# Mutating a minibinder against a Sphingobacterium NTF2 family protein

The target was a nuclear transport factor 2 family protein from Sphingobacterium.

Target sequence: MTTMNYSIAIIQAIHTFVNAADTRNTFVLAAVMHDAYQNIQDGFFEQKGIFIFSKTRYIELIETKRFGGSPRTIKIESIDERGNIAIAKVILESELLHFSSNITLVNENSEWKILYNVPSIRKKS

Starting minibinder: EIELSLGEDSLALARSLYRQILRSRKRNGQSKPTKEEKEKVKEFLQKNFGVRSSEDFDFIFSLD

Here is the predicted structure of the unmutated complex.
């Protein structure tokens, strides 16, 4: 029994976003990100507080090796597709970190792009 | 739990990603991908979409 109906392109966009960041392929990464992208996270390394990164800043953090570069497994818990907007709950795990992300995507010109990423990040025991 | 199936849509999705890359570069006033940049895209598509044959890559890169 099928309980959900959503575009496979949404799932692929999420995988592309994560895998491009994890391999520092900012060429591919920039293509899947909306120009108005915002990364909203609680904490940055050892610093506490809310950090908001634009698309340009997020890519810069990847390029300068402040972010990314570690393989993460991807577990998509849910996708709520509402026409040309989708909201996904995604669990990511690297060797050292656990990410519980809320990811917003938009479809423009038949292209699903990542607009928001709101991770809750914890160190693994 | 929602899984990505690399089934019969895999090649079409890979080509769509390349189209998306071309559109993004055009929007930013950038040239088409160089040979070296296409090799990086090729590696990404091999690993993440399972694209392997030269015929499939020719199909994808025909969007140039």
């Amino acid at each position: 029994m099928t309980t959900m109906n959503y575009s496979i392109a949404i799932i692929q966009a999420i995988h592309t976003f994560v895998n491009a960041a994890d391999t520092r392929n900012t060429f591919v990464l920039a293509a899947v990100m909306h120009d108005a992208y915002q990364n909203i996270q609680d904490g940055f390394f050892e610093q506490k507080g809310i950090f908001i990164f634009s698309k340009t800043r997020y890519i810069e953090l990847i390029e300068t090796k402040r972010f990314g570069g570690s393989p993460r497994t991807i577990k998509i818990e849910s996708i709520d597709e509402r026409g040309n907007i989708a909201i996904a709950k995604v669990i990511l795990e690297s060797e050292l970190l656990h990410f519980s992300s809320n990811i917003t995507l938009v479809n423009e010109n038949s292209e699903w792009k990542i607009l928001y990423n709101v991770p809750s990040i914890r160190k693994k025991s | 739990e929602i899984e990505l199936s690399l089934g019969e849509d895999s090649l079409a999705l890979a080509r769509s990603l390349y189209r998306q890359i071309l559109r993004s570069r055009k929007r930013n006033g950038q040239s088409k991908p160089t040979k070296e940049e296409k090799e990086k895209v090729k590696e990404f598509l091999q690993k993440n979409f399972g694209v392997r044959s030269s015929e499939d890559f020719d199909f994808i890169f025909s969007l140039d």

Every structure and binding outcome described here was computed rather than measured.

## 1. S24Y/E37Q/F44Y

Ser24, in the binder's first helix, touched target Ala31. In its second helix, Glu37 lay against target Phe27, and Phe44 covered target Thr16, Asn19, Ala20 and Val28. The mutant was predicted to bind better than the start and was carried forward.

Tyr24 reached target Ala30 as well as Ala31, Gln37 kept its predecessor's contact, and Tyr44 added a hydrogen bond to target Thr16 without losing packing. Binder Arg27 also gained a salt bridge to target Glu111. Broader packing and new polar contacts plausibly helped, though no single mutation could be credited.

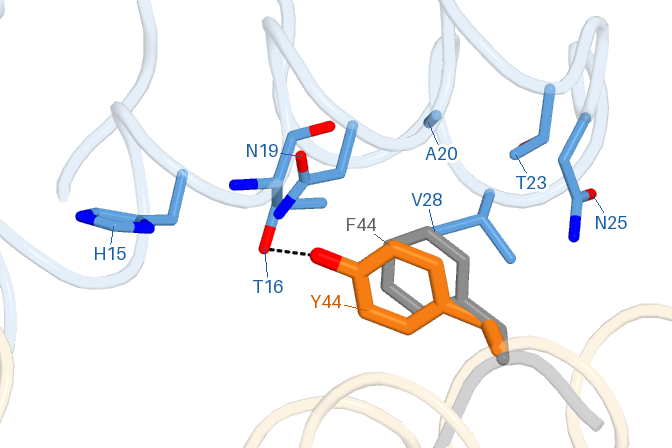
F44Y beside target Thr16, Asn19, Ala20 and Val28, with the old side chain gray, the new one orange and target residues blue. Dashes in these pictures mark polar contacts in a single prediction; the text goes by what most predictions agree on, which may be fewer bonds.

## 2. I2S

Near the binder's N terminus, Ile2 nestled against target Ile11, Ile76, Ser78 and Ile79 and shared a backbone hydrogen bond with target Ile76. Predicted affinity fell relative to the best design so far.

Ser2 held no lasting contact, and binder Glu1 and Leu4 also lost packing. Serine was probably too small and polar for this largely hydrophobic patch.

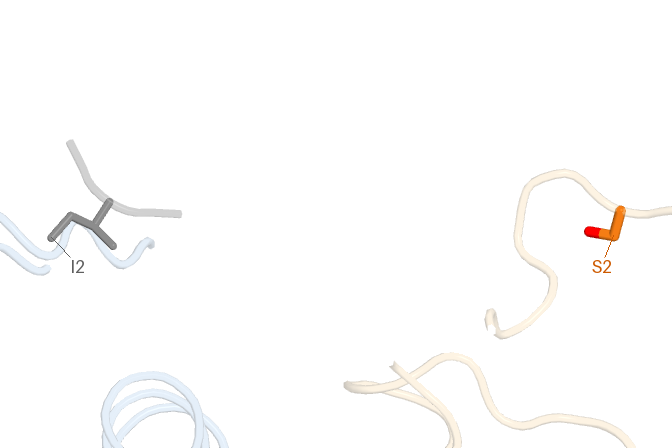
I2S, with the old binder superimposed on the new pose and no target residue near enough to draw.

## 3. F49Y

Phe49, in the binder's second helix, rested on target Gln12. The mutation was predicted to improve binding and was kept.

Tyr49 preserved that packing and added a hydrogen bond to the same glutamine, while binder Leu13 gained contacts with target Ile8 and Gln12. The hydroxyl likely helped by giving the target's amide a polar partner.

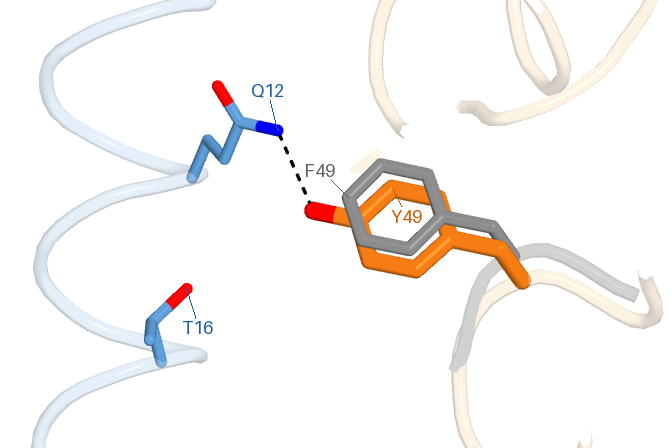
F49Y with target Gln12 and Thr16.

## 4. L17K/R25Q/Q37R

In the binder's first helix, Leu17 grazed target Gln12, Thr16 and Val28; binder Arg25 and Gln37 both met target Phe27. Predicted affinity decreased sharply.

The mutant could not be placed reliably on the target. A lysine charge near a partly nonpolar surface may have been costly, but the three effects were inseparable.

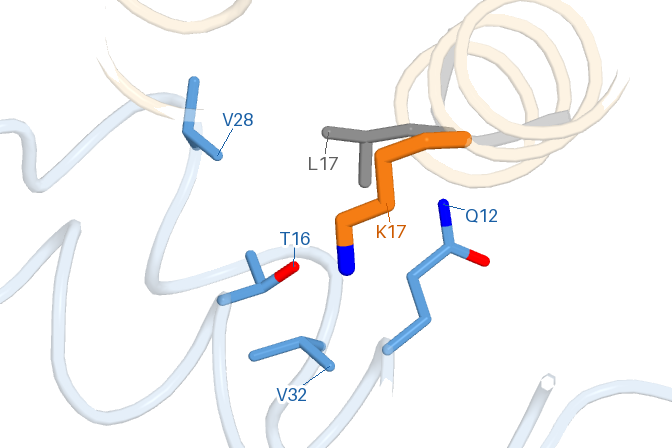
L17K, overlaid on the earlier design's pose, with target Gln12, Thr16, Val28 and Val32.

## 5. L4T/N48L

Binder Leu4, in the first helix, touched target Ile11 and His15, while Asn48, in the second, hydrogen-bonded to target Asn19. This mutant was predicted to bind far worse.

Thr4 contacted target Ile76 instead, and Leu48 still touched target Asn19 but could not offer it a side-chain hydrogen bond. Either change might have outweighed a new salt bridge between binder Glu1 and target Lys75.

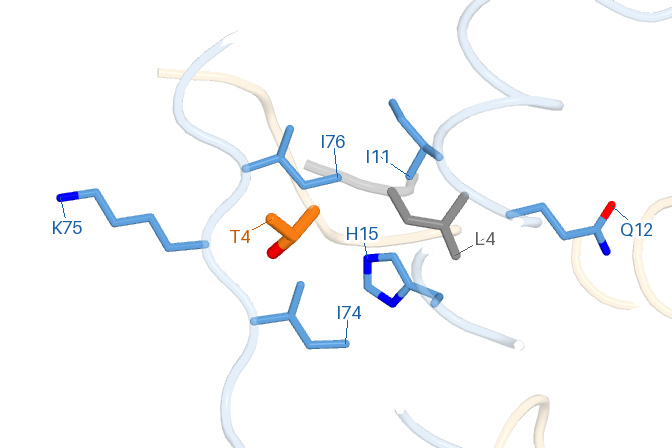
L4T near target Ile11, His15 and Ile76.

## 6. I2S

In the design now carrying Tyr49, binder Ile2 still engaged target Ile11, Ile76, Ser78 and Ile79. Serine was again predicted to impair binding.

Position 2 lost its packing and backbone hydrogen bond, and its neighbors loosened, suggesting that the isoleucine anchored this end of the binder.

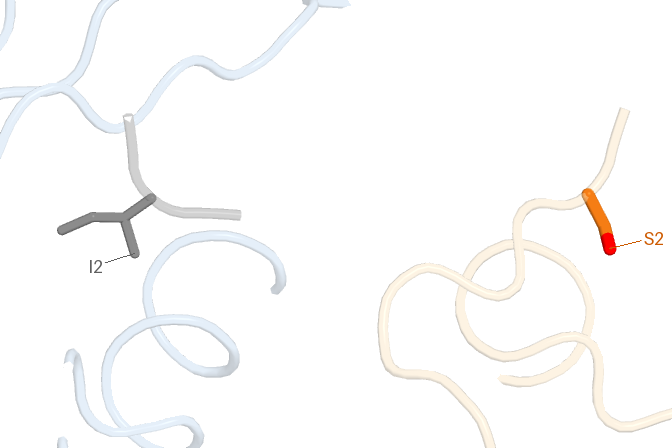
I2S, with the old binder aligned to the new pose and no target residue within drawing range.

## 7. L17T/Y44K/K47S

Binder Leu17 lightly touched target Gln12, Thr16 and Val28. In the binder's second helix, Tyr44 covered the patch around target Ala20, and Lys47 met target Thr23. Predicted affinity fell steeply.

No dependable pose emerged. Exchanging a well-packed ring for a flexible, charged lysine was a plausible cause, though not one tested alone.

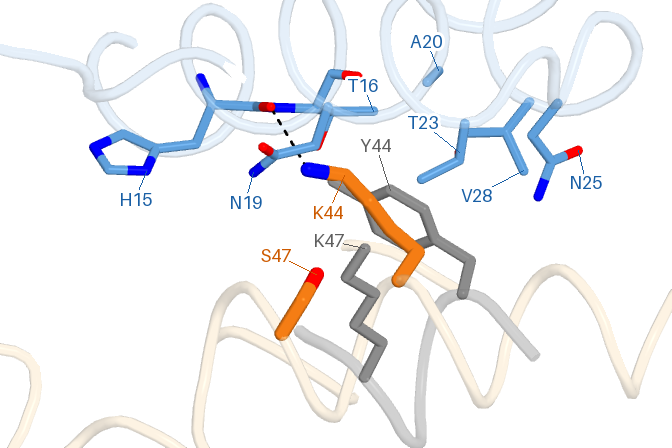
Y44K/K47S with target Thr16, Asn19, Ala20, Thr23 and Val28.

## 8. E1Q/L4I/Q20I/K40M

Binder Glu1 touched target Lys75, and binder Leu4 touched target Ile11 and His15. Gln20, in the first helix, hydrogen-bonded to the backbone of target Ala31; Lys40, in the second, made a backbone hydrogen bond to target Asn25. Predicted affinity rose, and all four mutations were retained.

Met40 kept that bond and added packing against target Asn25 and Phe27. Ile20 made only glancing contacts, and binder Gln1, Ile2 and Ile4 had no steady ones. Methionine suits an aromatic neighbor and may have offset the released N terminus, but its share of the gain was unresolved.

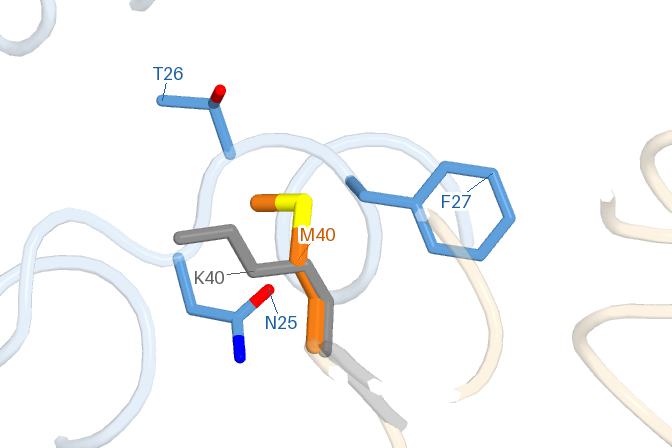
K40M beside target Asn25, Thr26 and Phe27.

## 9. I2S/R25A

Binder Ile2 now had no stable partner, while Arg25, in the first helix, leaned on target Phe27. The mutant was predicted to bind better and became the best design so far.

Neither new residue held a contact, but binder Ile20, Ile21 and Tyr24 gained packing on target Glu111, Val28 and Phe27, respectively. Serine was presumably tolerated because position 2 no longer served as an anchor, and removing the arginine may have let the helix settle.

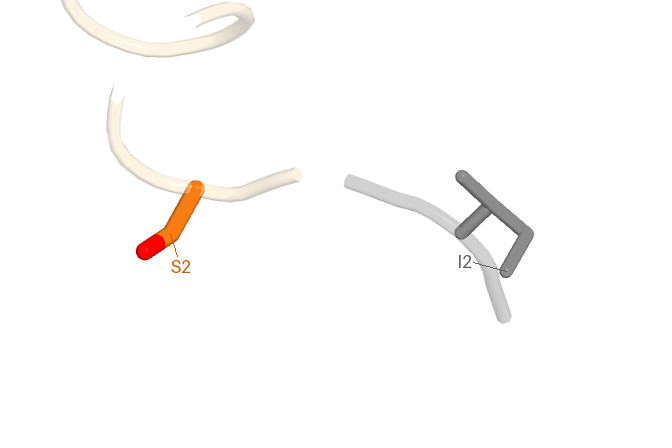
I2S, with the old binder overlaid on the new pose and no target residue close enough to show.

## 10. L17I/I21V

Along the binder's first helix, Leu17 touched target Thr16, and Ile21 spanned target Phe27, Val28 and Ala31. The pair was predicted to impair binding.

Ile17 added a contact with target Gln12, but Val21 reached only target Phe27. Valine, one carbon smaller, probably underfilled this hydrophobic site, although position 17 could also have contributed.

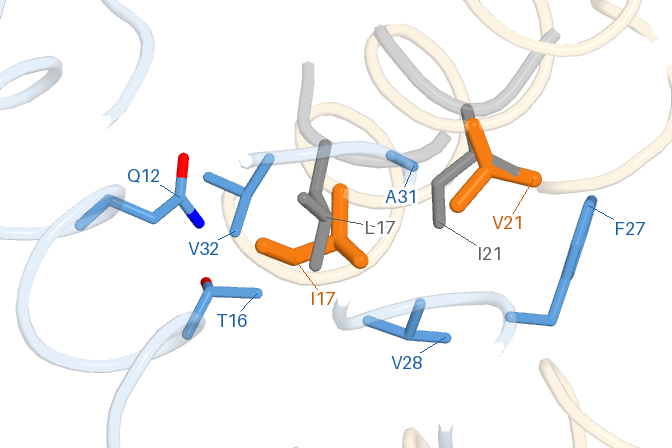
L17I/I21V with target Gln12, Thr16, Phe27, Val28 and Ala31.

## 11. L17Y/Y24F

Binder Leu17 sat against target Thr16, and binder Tyr24 lay across target Phe27, Ala30 and Ala31. The mutant was predicted to bind much worse.

Its placement was too uncertain for contacts to explain the loss. Crowding by the bulky Tyr17 was one possibility.

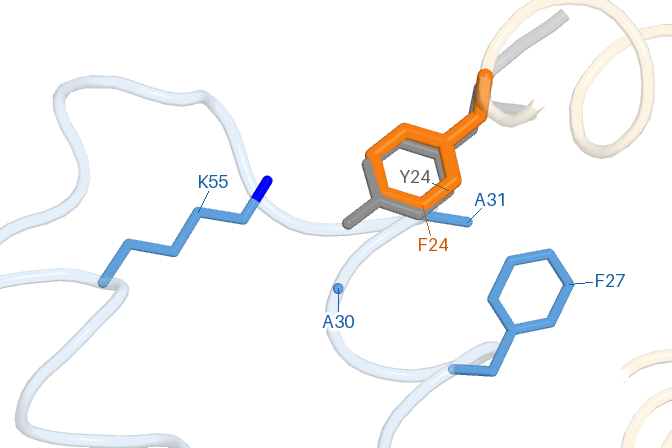
Y24F with target Phe27, Ala30, Ala31 and Lys55.

## 12. Y24F/Y44L

Binder Tyr24 contacted target Phe27, Ala30 and Ala31, while binder Tyr44 covered target Thr16, Asn19, Ala20 and Val28, now without its hydrogen bond. Predicted affinity decreased greatly.

Phe24 kept the same partners, but Leu44 lost target Thr16 and Asn19, and binder Arg27 lost its salt bridge. Leucine apparently could not replace the ring's broad face.

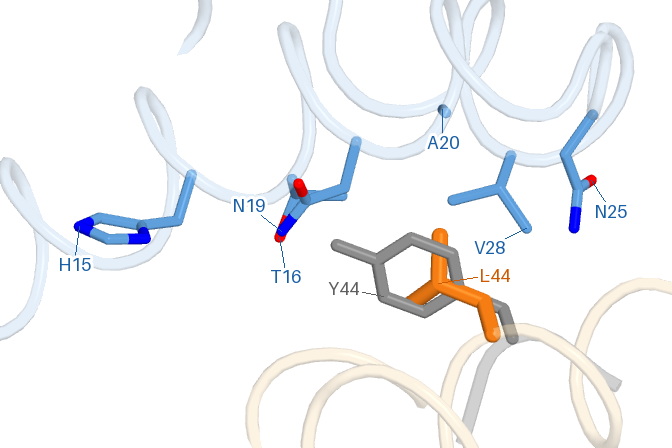
Y44L beside target Thr16, Asn19, Ala20 and Val28.

## 13. T34S/K47E

Thr34, in a binder loop, had no steady target contact, and binder Lys47 touched target Thr23. Predicted affinity was essentially unchanged, and the mutations were not kept.

Ser34 remained unengaged and Glu47 only brushed target Thr23, suggesting that both positions were peripheral.

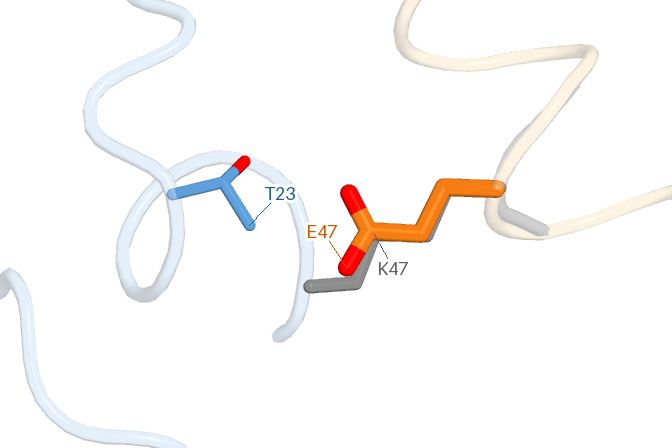
K47E with target Thr23.

## 14. V41Q

Val41, in the binder's second helix, pressed against target Phe27. This single mutation was predicted to impair binding severely.

The pose shifted, leaving Gln41 just grazing target Val28. Binder Ile21 and Pro33 lost packing, and the salt bridge from binder Arg27 broke. A longer, polar side chain probably could not fit where valine had met the ring.

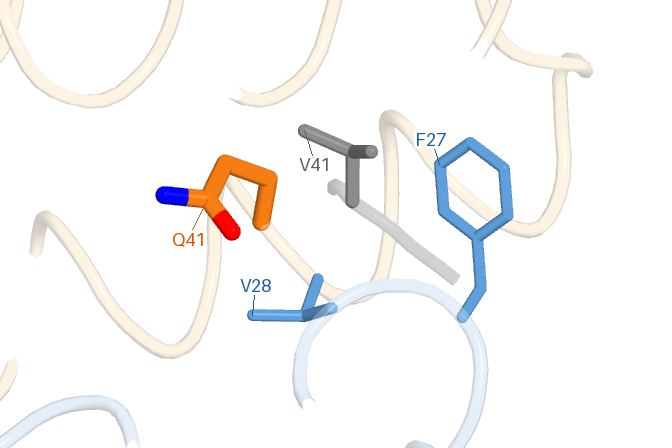
V41Q with target Phe27 and Val28.

## 15. L13S/Y24W/Y44I

Leu13, in the binder's first helix, made a backbone hydrogen bond to target Gln12. Binder Tyr24 and Tyr44 covered the patches around target Ala31 and Ala20, respectively. Predicted affinity fell.

The binder adopted a different pose, with Trp24 near target Met4, Ser7, Ile11 and Ile76, Ile44 on target Gln12, and Ser13 bonded to target His15. Resizing both aromatic residues may have disfavored the original fit.

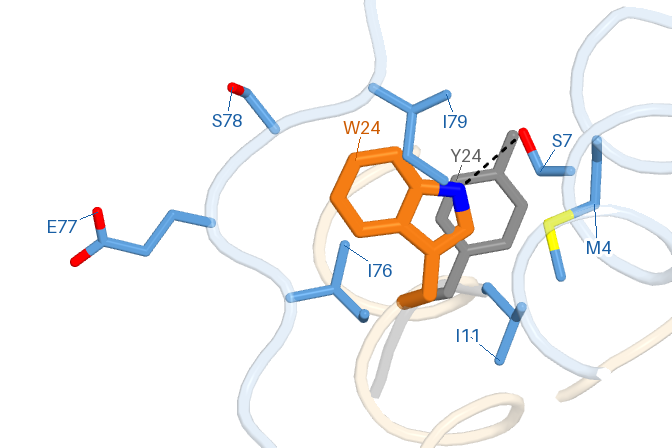
Y24W, with the old binder superimposed on the new pose, near target Met4, Ser7, Ile11, Ile76 and Ile79.

## 16. L13M/A25I/M40E

Binder Leu13 bonded to target Gln12, binder Ala25 had no steady partner, and binder Met40 lay against target Asn25 and Phe27. The mutant was predicted to bind far worse.

In a shifted pose, Met13 made only faint contacts, Ile25 met target Met4, and Glu40 met target Ile8. Charge at position 40 or renewed bulk at 25 may have disturbed the packing around target Phe27.

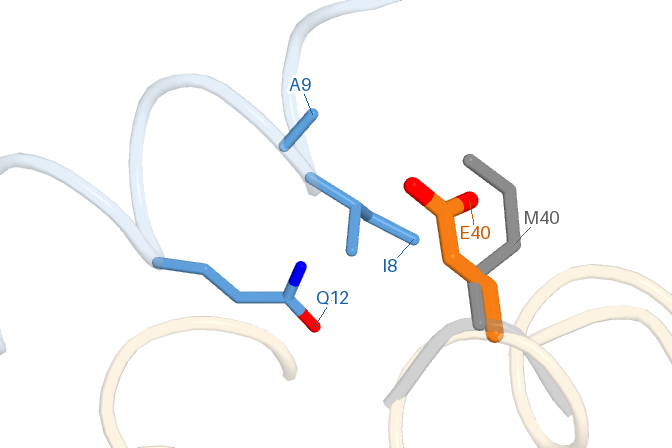
M40E, with the old binder aligned to the new pose, near target Ile8, Ala9 and Gln12.

## 17. Y24F/K47M

Binder Tyr24 rested on target Phe27, Ala30 and Ala31, and binder Lys47 on target Thr23. Predicted affinity stayed about level, and the best design so far stood.

Both replacements kept those contacts. The hydroxyl at position 24 thus seemed dispensable, pointing to L17Y and Y44L as the likelier causes of the losses in mutants 11 and 12.

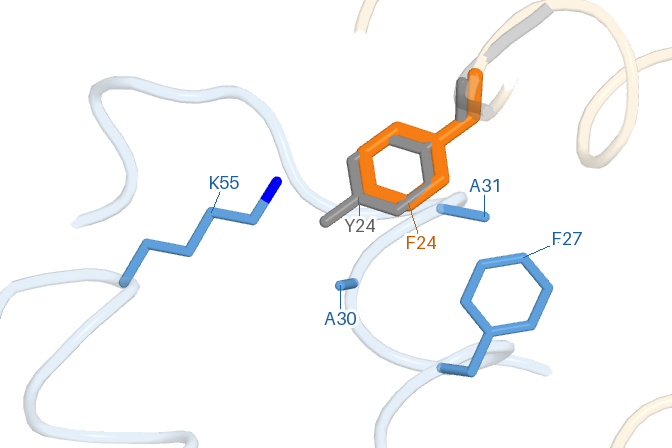
Y24F beside target Phe27, Ala30, Ala31 and Lys55.

## The best design and what the predictions favor

Mutant 9, which inherited the mutations of mutants 1, 3 and 8, was the best overall. It had a confidently modelled interface and was predicted to bind far better than the start.

Final sequence: QSEISLGEDSLALARSLYRIILRYAKRNGQSKPTKEQKEMVKEYLQKNYGVRSSEDFDFIFSLD

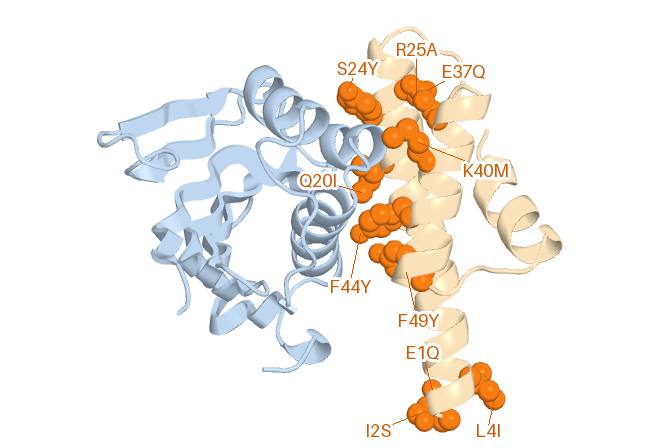
The final complex, with the target pale blue, the binder pale orange and side chains that differ from the start as orange spheres.

The predictions favored nonpolar packing around target Phe27, Val28 and Ala31, supplied by binder Ile21, a compact Val41, Met40, and tyrosine or phenylalanine at 24. They also favored an aromatic ring at binder position 44, across target Thr16, Asn19 and Ala20, and tyrosine at 49 to hydrogen-bond with target Gln12. Binder Asn48 paired with target Asn19, and binder Arg23 and Arg27 with target Glu111. Among these positions, only 41 and 49 were tested alone.

Binder position 47 tolerated varied side chains, and isoleucine at 2 appeared to matter only while the N terminus engaged the target. The predictions argued against glutamine at 41 and, less certainly, against charge at 17, 40 or 44, a bulky ring at 17, and smaller side chains at 21 or 44.